# Side-chain requirements of a nanobody modelled against an Aureispira STAS/SEC14 domain

The target was a STAS/SEC14 domain-containing protein from Aureispira, and the sequence used may represent a single domain of it.

Target sequence: MNRIQKIQYKGKEIIYVNYGGLREPEMVKILNQVEQIILSDNKPHLQLTNISDAFATPGFMAAAKIFGKKTQNLTSKSAIVGITGVKALLLKSYNFVSGDKLKAFATEEEAKEYLVQ

Starting nanobody (VHH), numbered sequentially rather than by an antibody scheme: QVQLQESGGGLVQAGESLRLSCAASGGTFSIYAMGWFRQAPGKEREFVASIEYSRNLVYAMDFVKGRFTISRDNSKNTLYLQMNSLKPEDTAVYYCAAILRPLDLLKAENYDYWGQGTQVTVSS

Predicted starting complex, target first:
Amino acid sequence: MNRIQKIQYKGKEIIYVNYGGLREPEMVKILNQVEQIILSDNKPHLQLTNISDAFATPGFMAAAKIFGKKTQNLTSKSAIVGITGVKALLLKSYNFVSGDKLKAFATEEEAKEYLVQ
Amino acid sequence: QVQLQESGGGLVQAGESLRLSCAASGGTFSIYAMGWFRQAPGKEREFVASIEYSRNLVYAMDFVKGRFTISRDNSKNTLYLQMNSLKPEDTAVYYCAAILRPLDLLKAENYDYWGQGTQVTVSS
């Protein structure tokens, strides 16, 4: 599975990140790779994250907040799917430090439509 | 100059999987960015997916994400395309291509080396 992809949707490039089924060590590795892509590109970006069936531990959330703070000035829109139950509290905590740019959706199709508008 | 040869095409039923391989020879595979393109009868050659050499960053069309996986094995000088959940609209000749220059990896005209293609046919 390609966990990080730049996908083409309706003429726009979206950075797609899929954490599905992963655990903290690998999730942090992917997060760091995404950060390096965004900072190296140094241009406004659209991001879609899927965390369905992933485990958002305190360690991952600490790394994610640092990521969000570092990349917020390059974030045009950010969407996430797979937020259920306790993960909703983590979304609020992330948004507090990342400029309130991450919006949750029920499906990837809805998320992509939001990103390209 | 690098030579490319695709394999793994064939006739399959909708919902089945195929794995395409692209064997490279005659050059240094690891310094090329690599891509898969496809061409259905009567249509223009279409970008499917590509992979950079330095960051292994993948580019793909949205409609194939989650179904197709591009990968490379530099020790075997081989590019792969794993195609899952195949649909009749995936029927095409699939081409492997290589590019050395730092150009747009989505555009077929930027690729310098091409394989002969492998036919994939998906019946309903």

The site comprised the target's N-terminal loop (M1, N2), strand residues (I4 to Y9, E13, Y16) and helical residues (I37, S40, D41, E108, K112). The nanobody met it mainly through CDR2 and the following framework, whose backbone formed hydrogen bonds with that of target K6 and Q8.

All structures, and every judgement of whether a change strengthened, weakened or preserved binding, came from computation rather than measurement. Each mutant was made from, and compared with, the best design up to that point, termed the reference.

## 1. L106->D

L106->D was a large loss for predicted binding. In the reference, L106 of CDR3 rested against target Q8, whereas the mutant could not be placed reliably on the target. Aspartate is shorter than leucine and costly to remove from water, so it may have been a poor cover for Q8.

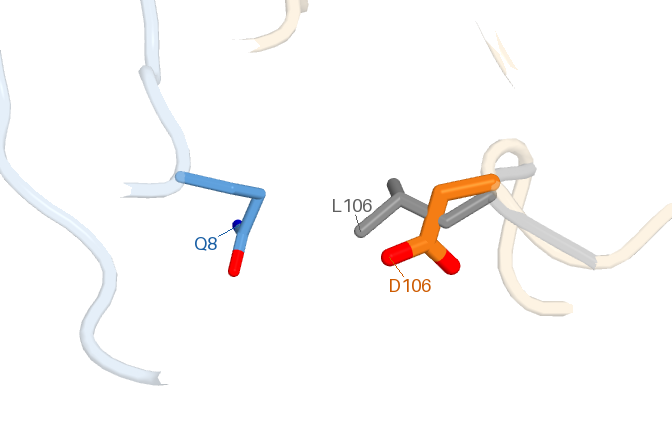
Binder L106->D near target Q8, overlaid on the reference pose, with the old side chain gray, the new one orange and target residues blue. Only one of the repeated predictions is pictured each time, with dashes for its possible hydrogen bonds; only those that persist from model to model count as bonds in the text.

## 2. V58->W

Mutant V58->W behaved in the predictions as a severely compromised binder. V58 of CDR2 had lain against target N2 and Q5 while its backbone hydrogen-bonded to that of K6. With tryptophan, no dependable binding arrangement emerged. Valine is compact and favors extended backbone, and the much larger indole probably crowded a place where the two chains had to approach closely.

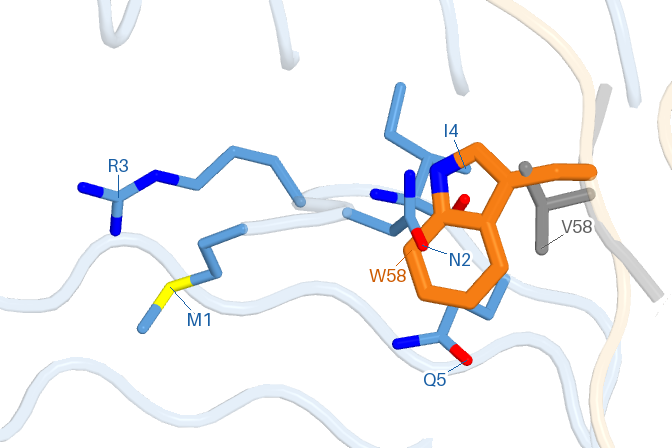
Binder V58->W overlaid on the reference pose, with target M1, N2, R3, I4 and Q5.

## 3. L106->R

Given L106->R, computed binding dropped steeply. The leucine's contact with target Q8 gave way to an uncertain placement of the whole binder. Since both charges had now fared badly here, the position seemed to prefer an uncharged side chain.

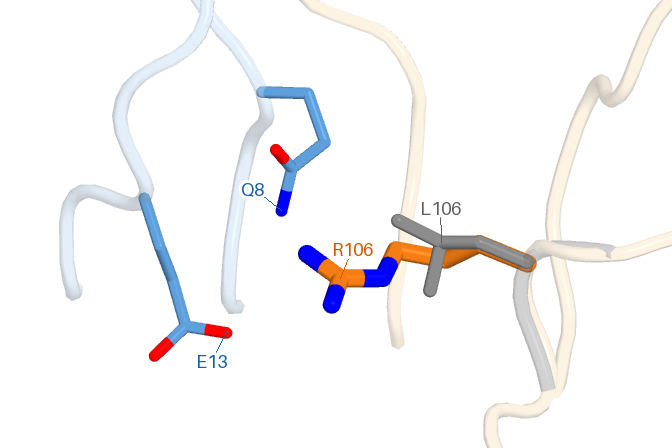
Binder L106->R overlaid on the reference pose, with target Q8 and E13.

## 4. D104->T

With D104->T, predicted binding went up, and the mutant became the reference. Neither aspartate nor threonine at this CDR3 position touched the target consistently, so the contacts did not explain the gain. Removing a negative charge and adding a branched side chain may have altered the loop's preferred shape.

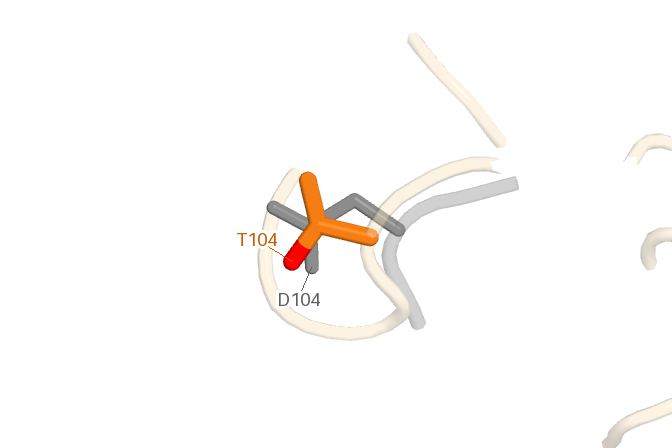
Binder D104->T, with no target residue close enough to be drawn.

## 5. A33->S

Given A33->S, the binder was expected to bind the target better, and the change was carried forward alongside D104->T. This CDR1 residue had no lasting contact with the target before or after. Serine adds a small hydroxyl that could form hydrogen bonds within the nanobody, although such an indirect effect remained conjecture.

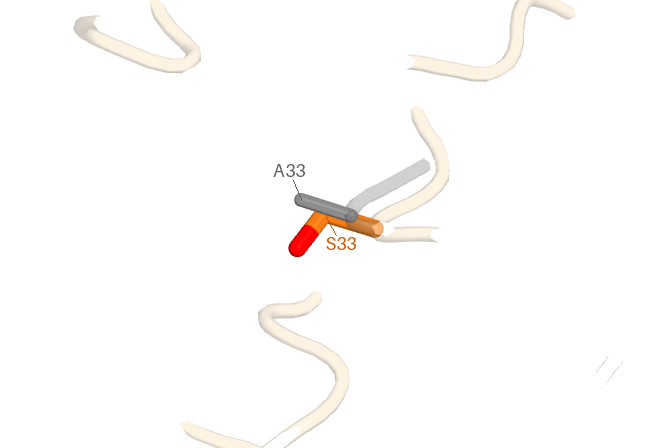
Binder A33->S, with no target residue close enough to be drawn.

## 6. R55->L

Once the binder acquired R55->L, the complex was predicted to be far less stable. R55 of CDR2 had formed a salt bridge with target D41, despite lying near the like-charged target K6. The leucine mutant had no trustworthy pose. Leucine removed the possible repulsion but also the ion pair, which suggested that the attraction to D41 mattered more.

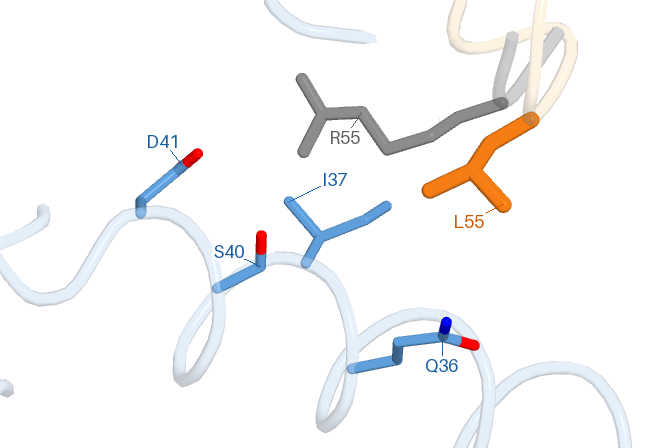
Binder R55->L, with target Q36, I37, S40 and D41.

## 7. L106->H

L106->H was a heavy loss for modelled binding. Histidine lay against target Q8 just as leucine had, so the contacts alone did not account for the decline. A flat, polar imidazole may have fitted less well than leucine in this version of the binder.

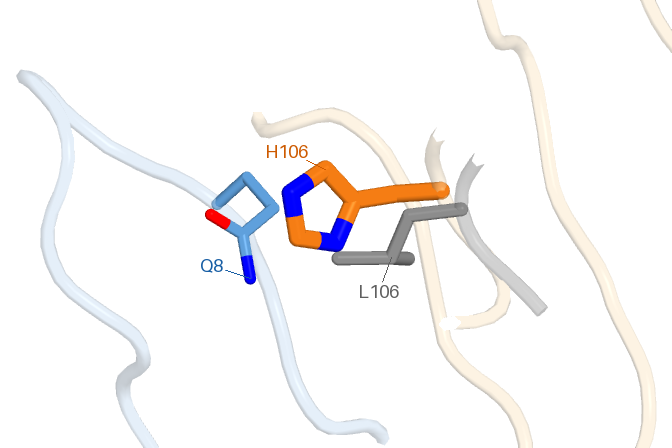
Binder L106->H beside target Q8.

## 8. Y32->K

Mutant Y32->K behaved as an improved binder in the predictions and became the reference, retaining A33->S/D104->T. Neither tyrosine nor lysine at this CDR1 position engaged the target persistently. Elsewhere, however, binder R55 gained a hydrogen bond to target S40. Replacing the aromatic ring with a flexible, charged chain may have let the neighbouring CDR2 settle more favorably against the target helix.

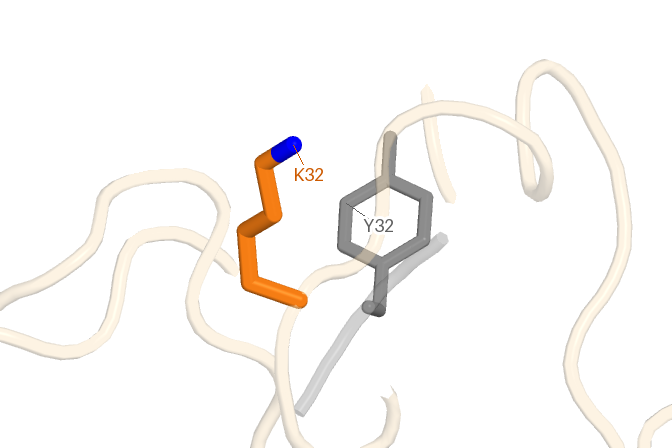
Binder Y32->K, with the previous binder overlaid on the new pose and no target residue close enough to be drawn.

## 9. L106->H

Given L106->H in the reference that now carried Y32->K, predicted binding stayed about level, and leucine was kept. Both side chains again rested against target Q8. The same change had been very costly before Y32->K, so its effect appeared to depend on the rest of the binder. Firmer anchoring through R55 might have made CDR3 less critical, but the contacts at position 106 offered no explanation.

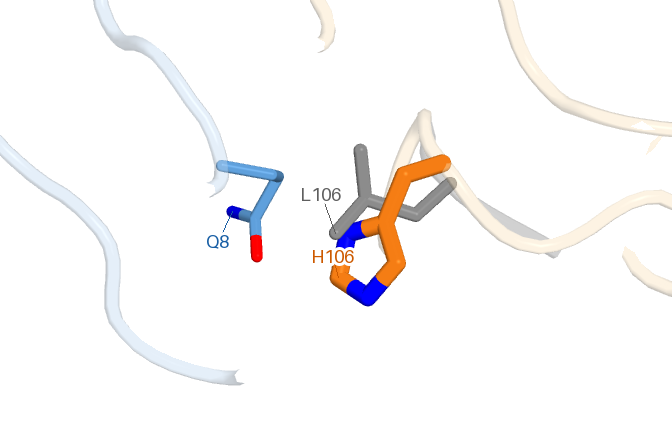
Binder L106->H in the design carrying Y32->K, beside target Q8.

## 10. R55->Y

With R55->Y, computed binding went down sharply. Arginine had supplied the salt bridge to target D41 and the hydrogen bond to S40, whereas tyrosine maintained no contact with the target. Tyrosine can donate a hydrogen bond, but it is rigid and uncharged. Together with the leucine mutant, this pointed to a need for a long, positively charged side chain.

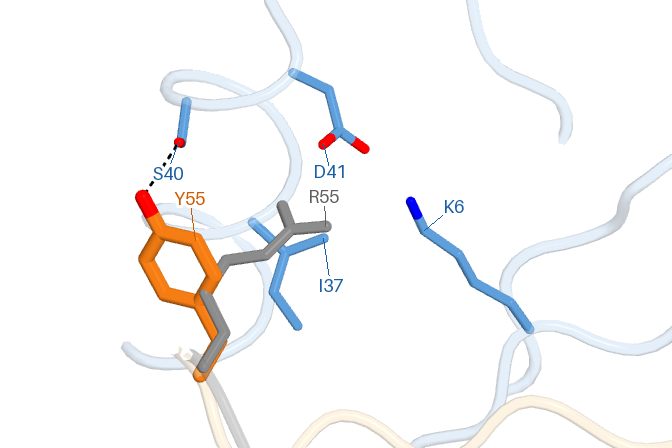
Binder R55->Y, with target K6, I37, S40 and D41.

## 11. L57->H

Given L57->H, the binder was expected to bind the target much worse. L57 of CDR2 had nestled against target K6 and I37, and the histidine mutant could not be positioned with confidence. Isoleucine and the hydrocarbon stem of lysine offer a nonpolar surface, which probably suited leucine better than a polar ring.

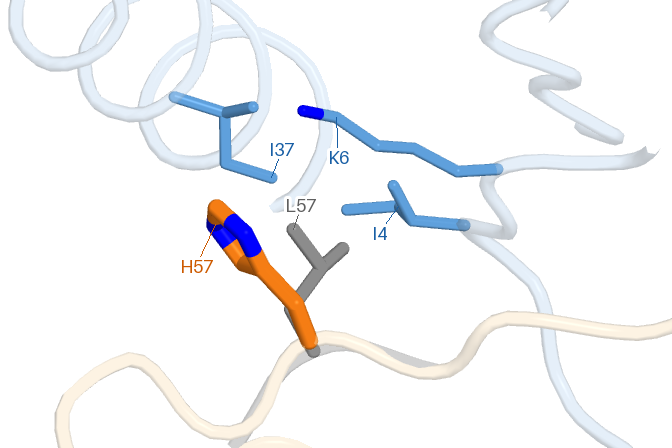
Binder L57->H overlaid on the reference pose, with target I4, K6 and I37.

## 12. L57->F

When the binder acquired L57->F, the modelled complex was much less stable. Phenylalanine preserved leucine's contacts with target K6 and I37, so no lost partner explained the result. Hydrophobicity alone appeared insufficient, and the larger, flat ring may have matched this surface less closely than a branched aliphatic chain.

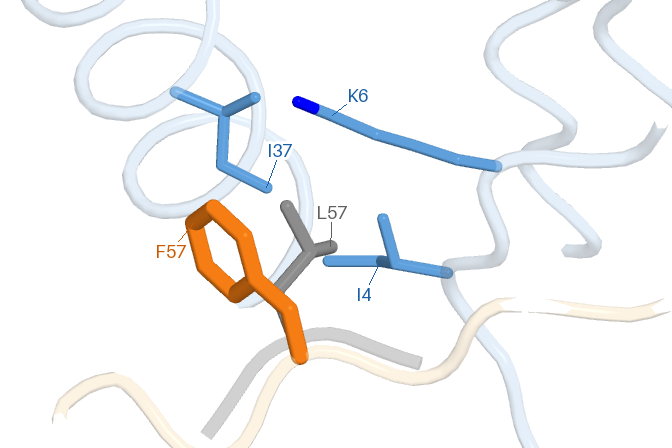
Binder L57->F, with target I4, K6 and I37.

## 13. L57->E

L57->E was a major loss for predicted binding. Where leucine had lain against target K6 and I37, glutamate left the binder without a well-defined placement. A carboxylate could in principle pair with K6, but any such benefit was presumably outweighed by putting a charge beside I37 and losing leucine's fit.

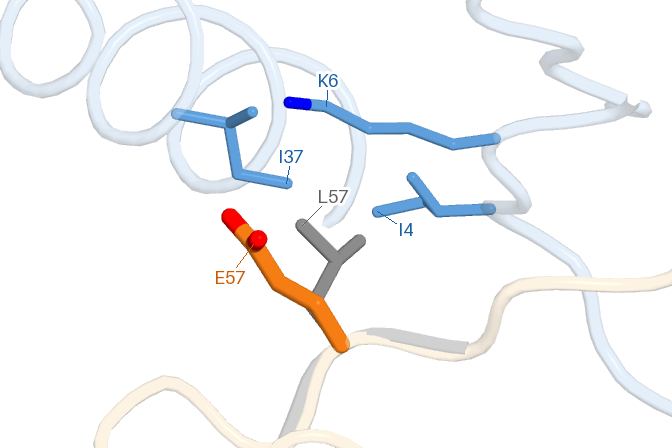
Binder L57->E overlaid on the reference pose, with target I4, K6 and I37.

## 14. L57->Q

Mutant L57->Q behaved computationally as a badly compromised binder. No reliable arrangement replaced the one in which leucine met target K6 and I37. Glutamine resembles glutamate but is neutral, which suggested that charge was not the only difficulty and that the site disfavored polar groups more generally.

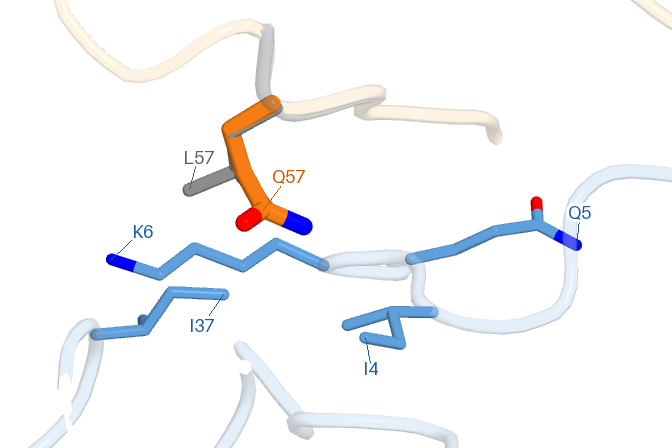
Binder L57->Q overlaid on the reference pose, with target I4, Q5, K6 and I37.

## 15. L57->P

Given L57->P, predicted binding fell markedly, and the binder's position on the target became uncertain. Proline is nonpolar but probably lacked leucine's reach toward target K6 and I37. Its ring also restricts the backbone, which may have disturbed the hydrogen bonding of the adjacent binder V58 to target K6.

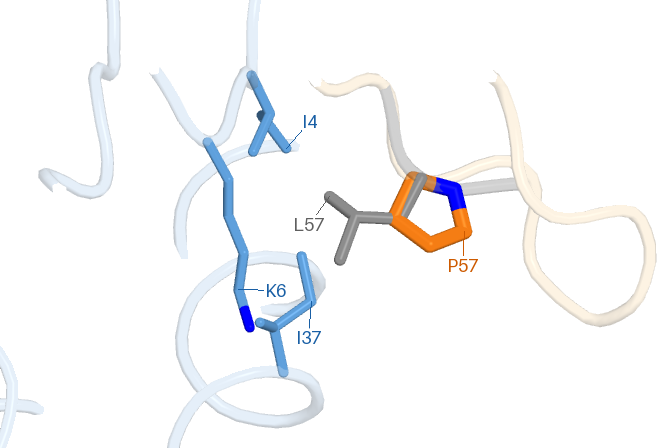
Binder L57->P overlaid on the reference pose, with target I4, K6 and I37.

## The best design and the preferences of the site

The best design carried Y32->K/A33->S/D104->T. It was predicted to bind far better than the starting nanobody, and its interface was modelled with confidence.

Final sequence: QVQLQESGGGLVQAGESLRLSCAASGGTFSIKSMGWFRQAPGKEREFVASIEYSRNLVYAMDFVKGRFTISRDNSKNTLYLQMNSLKPEDTAVYYCAAILRPLTLLKAENYDYWGQGTQVTVSS

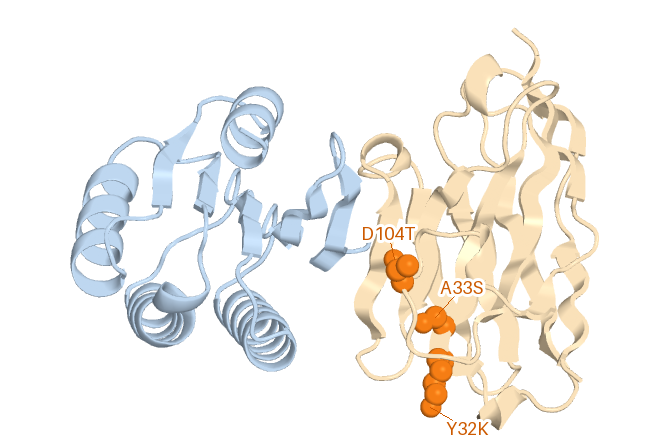
The final complex, with the target pale blue, the binder pale orange and the side chains that differ from the start as orange spheres.

The predictions favored an interface built on backbone pairing, with binder V58, A60 and D62 hydrogen-bonded along target K6 and Q8, and binder I70 to target N2. Binder Y59, M61 and T69 covered target K6, Q8 and M1, respectively. Binder D62 lay against target Y9 and formed a salt bridge with K112, while binder K65 lay against target I7 and Y16 and paired with E108. Of these binder residues only V58 was varied, so the roles of the others rested on the structure alone.

Among the positions tested, the predictions favored arginine at 55 for target D41 and S40, leucine at 57 for the nonpolar surface of K6 and I37, and the compact valine at 58 beside N2 and Q5. At 106 they favored an uncharged residue against Q8, with leucine the safer choice and histidine tolerated only alongside Y32->K. They disfavored uncharged replacements at 55, polar, aromatic or proline residues at 57, tryptophan's bulk at 58, and either charge at 106. Every predicted gain came from a CDR1 or CDR3 residue that did not itself hold the target, so the results favored preserving the contacting side chains and refining the loops around them.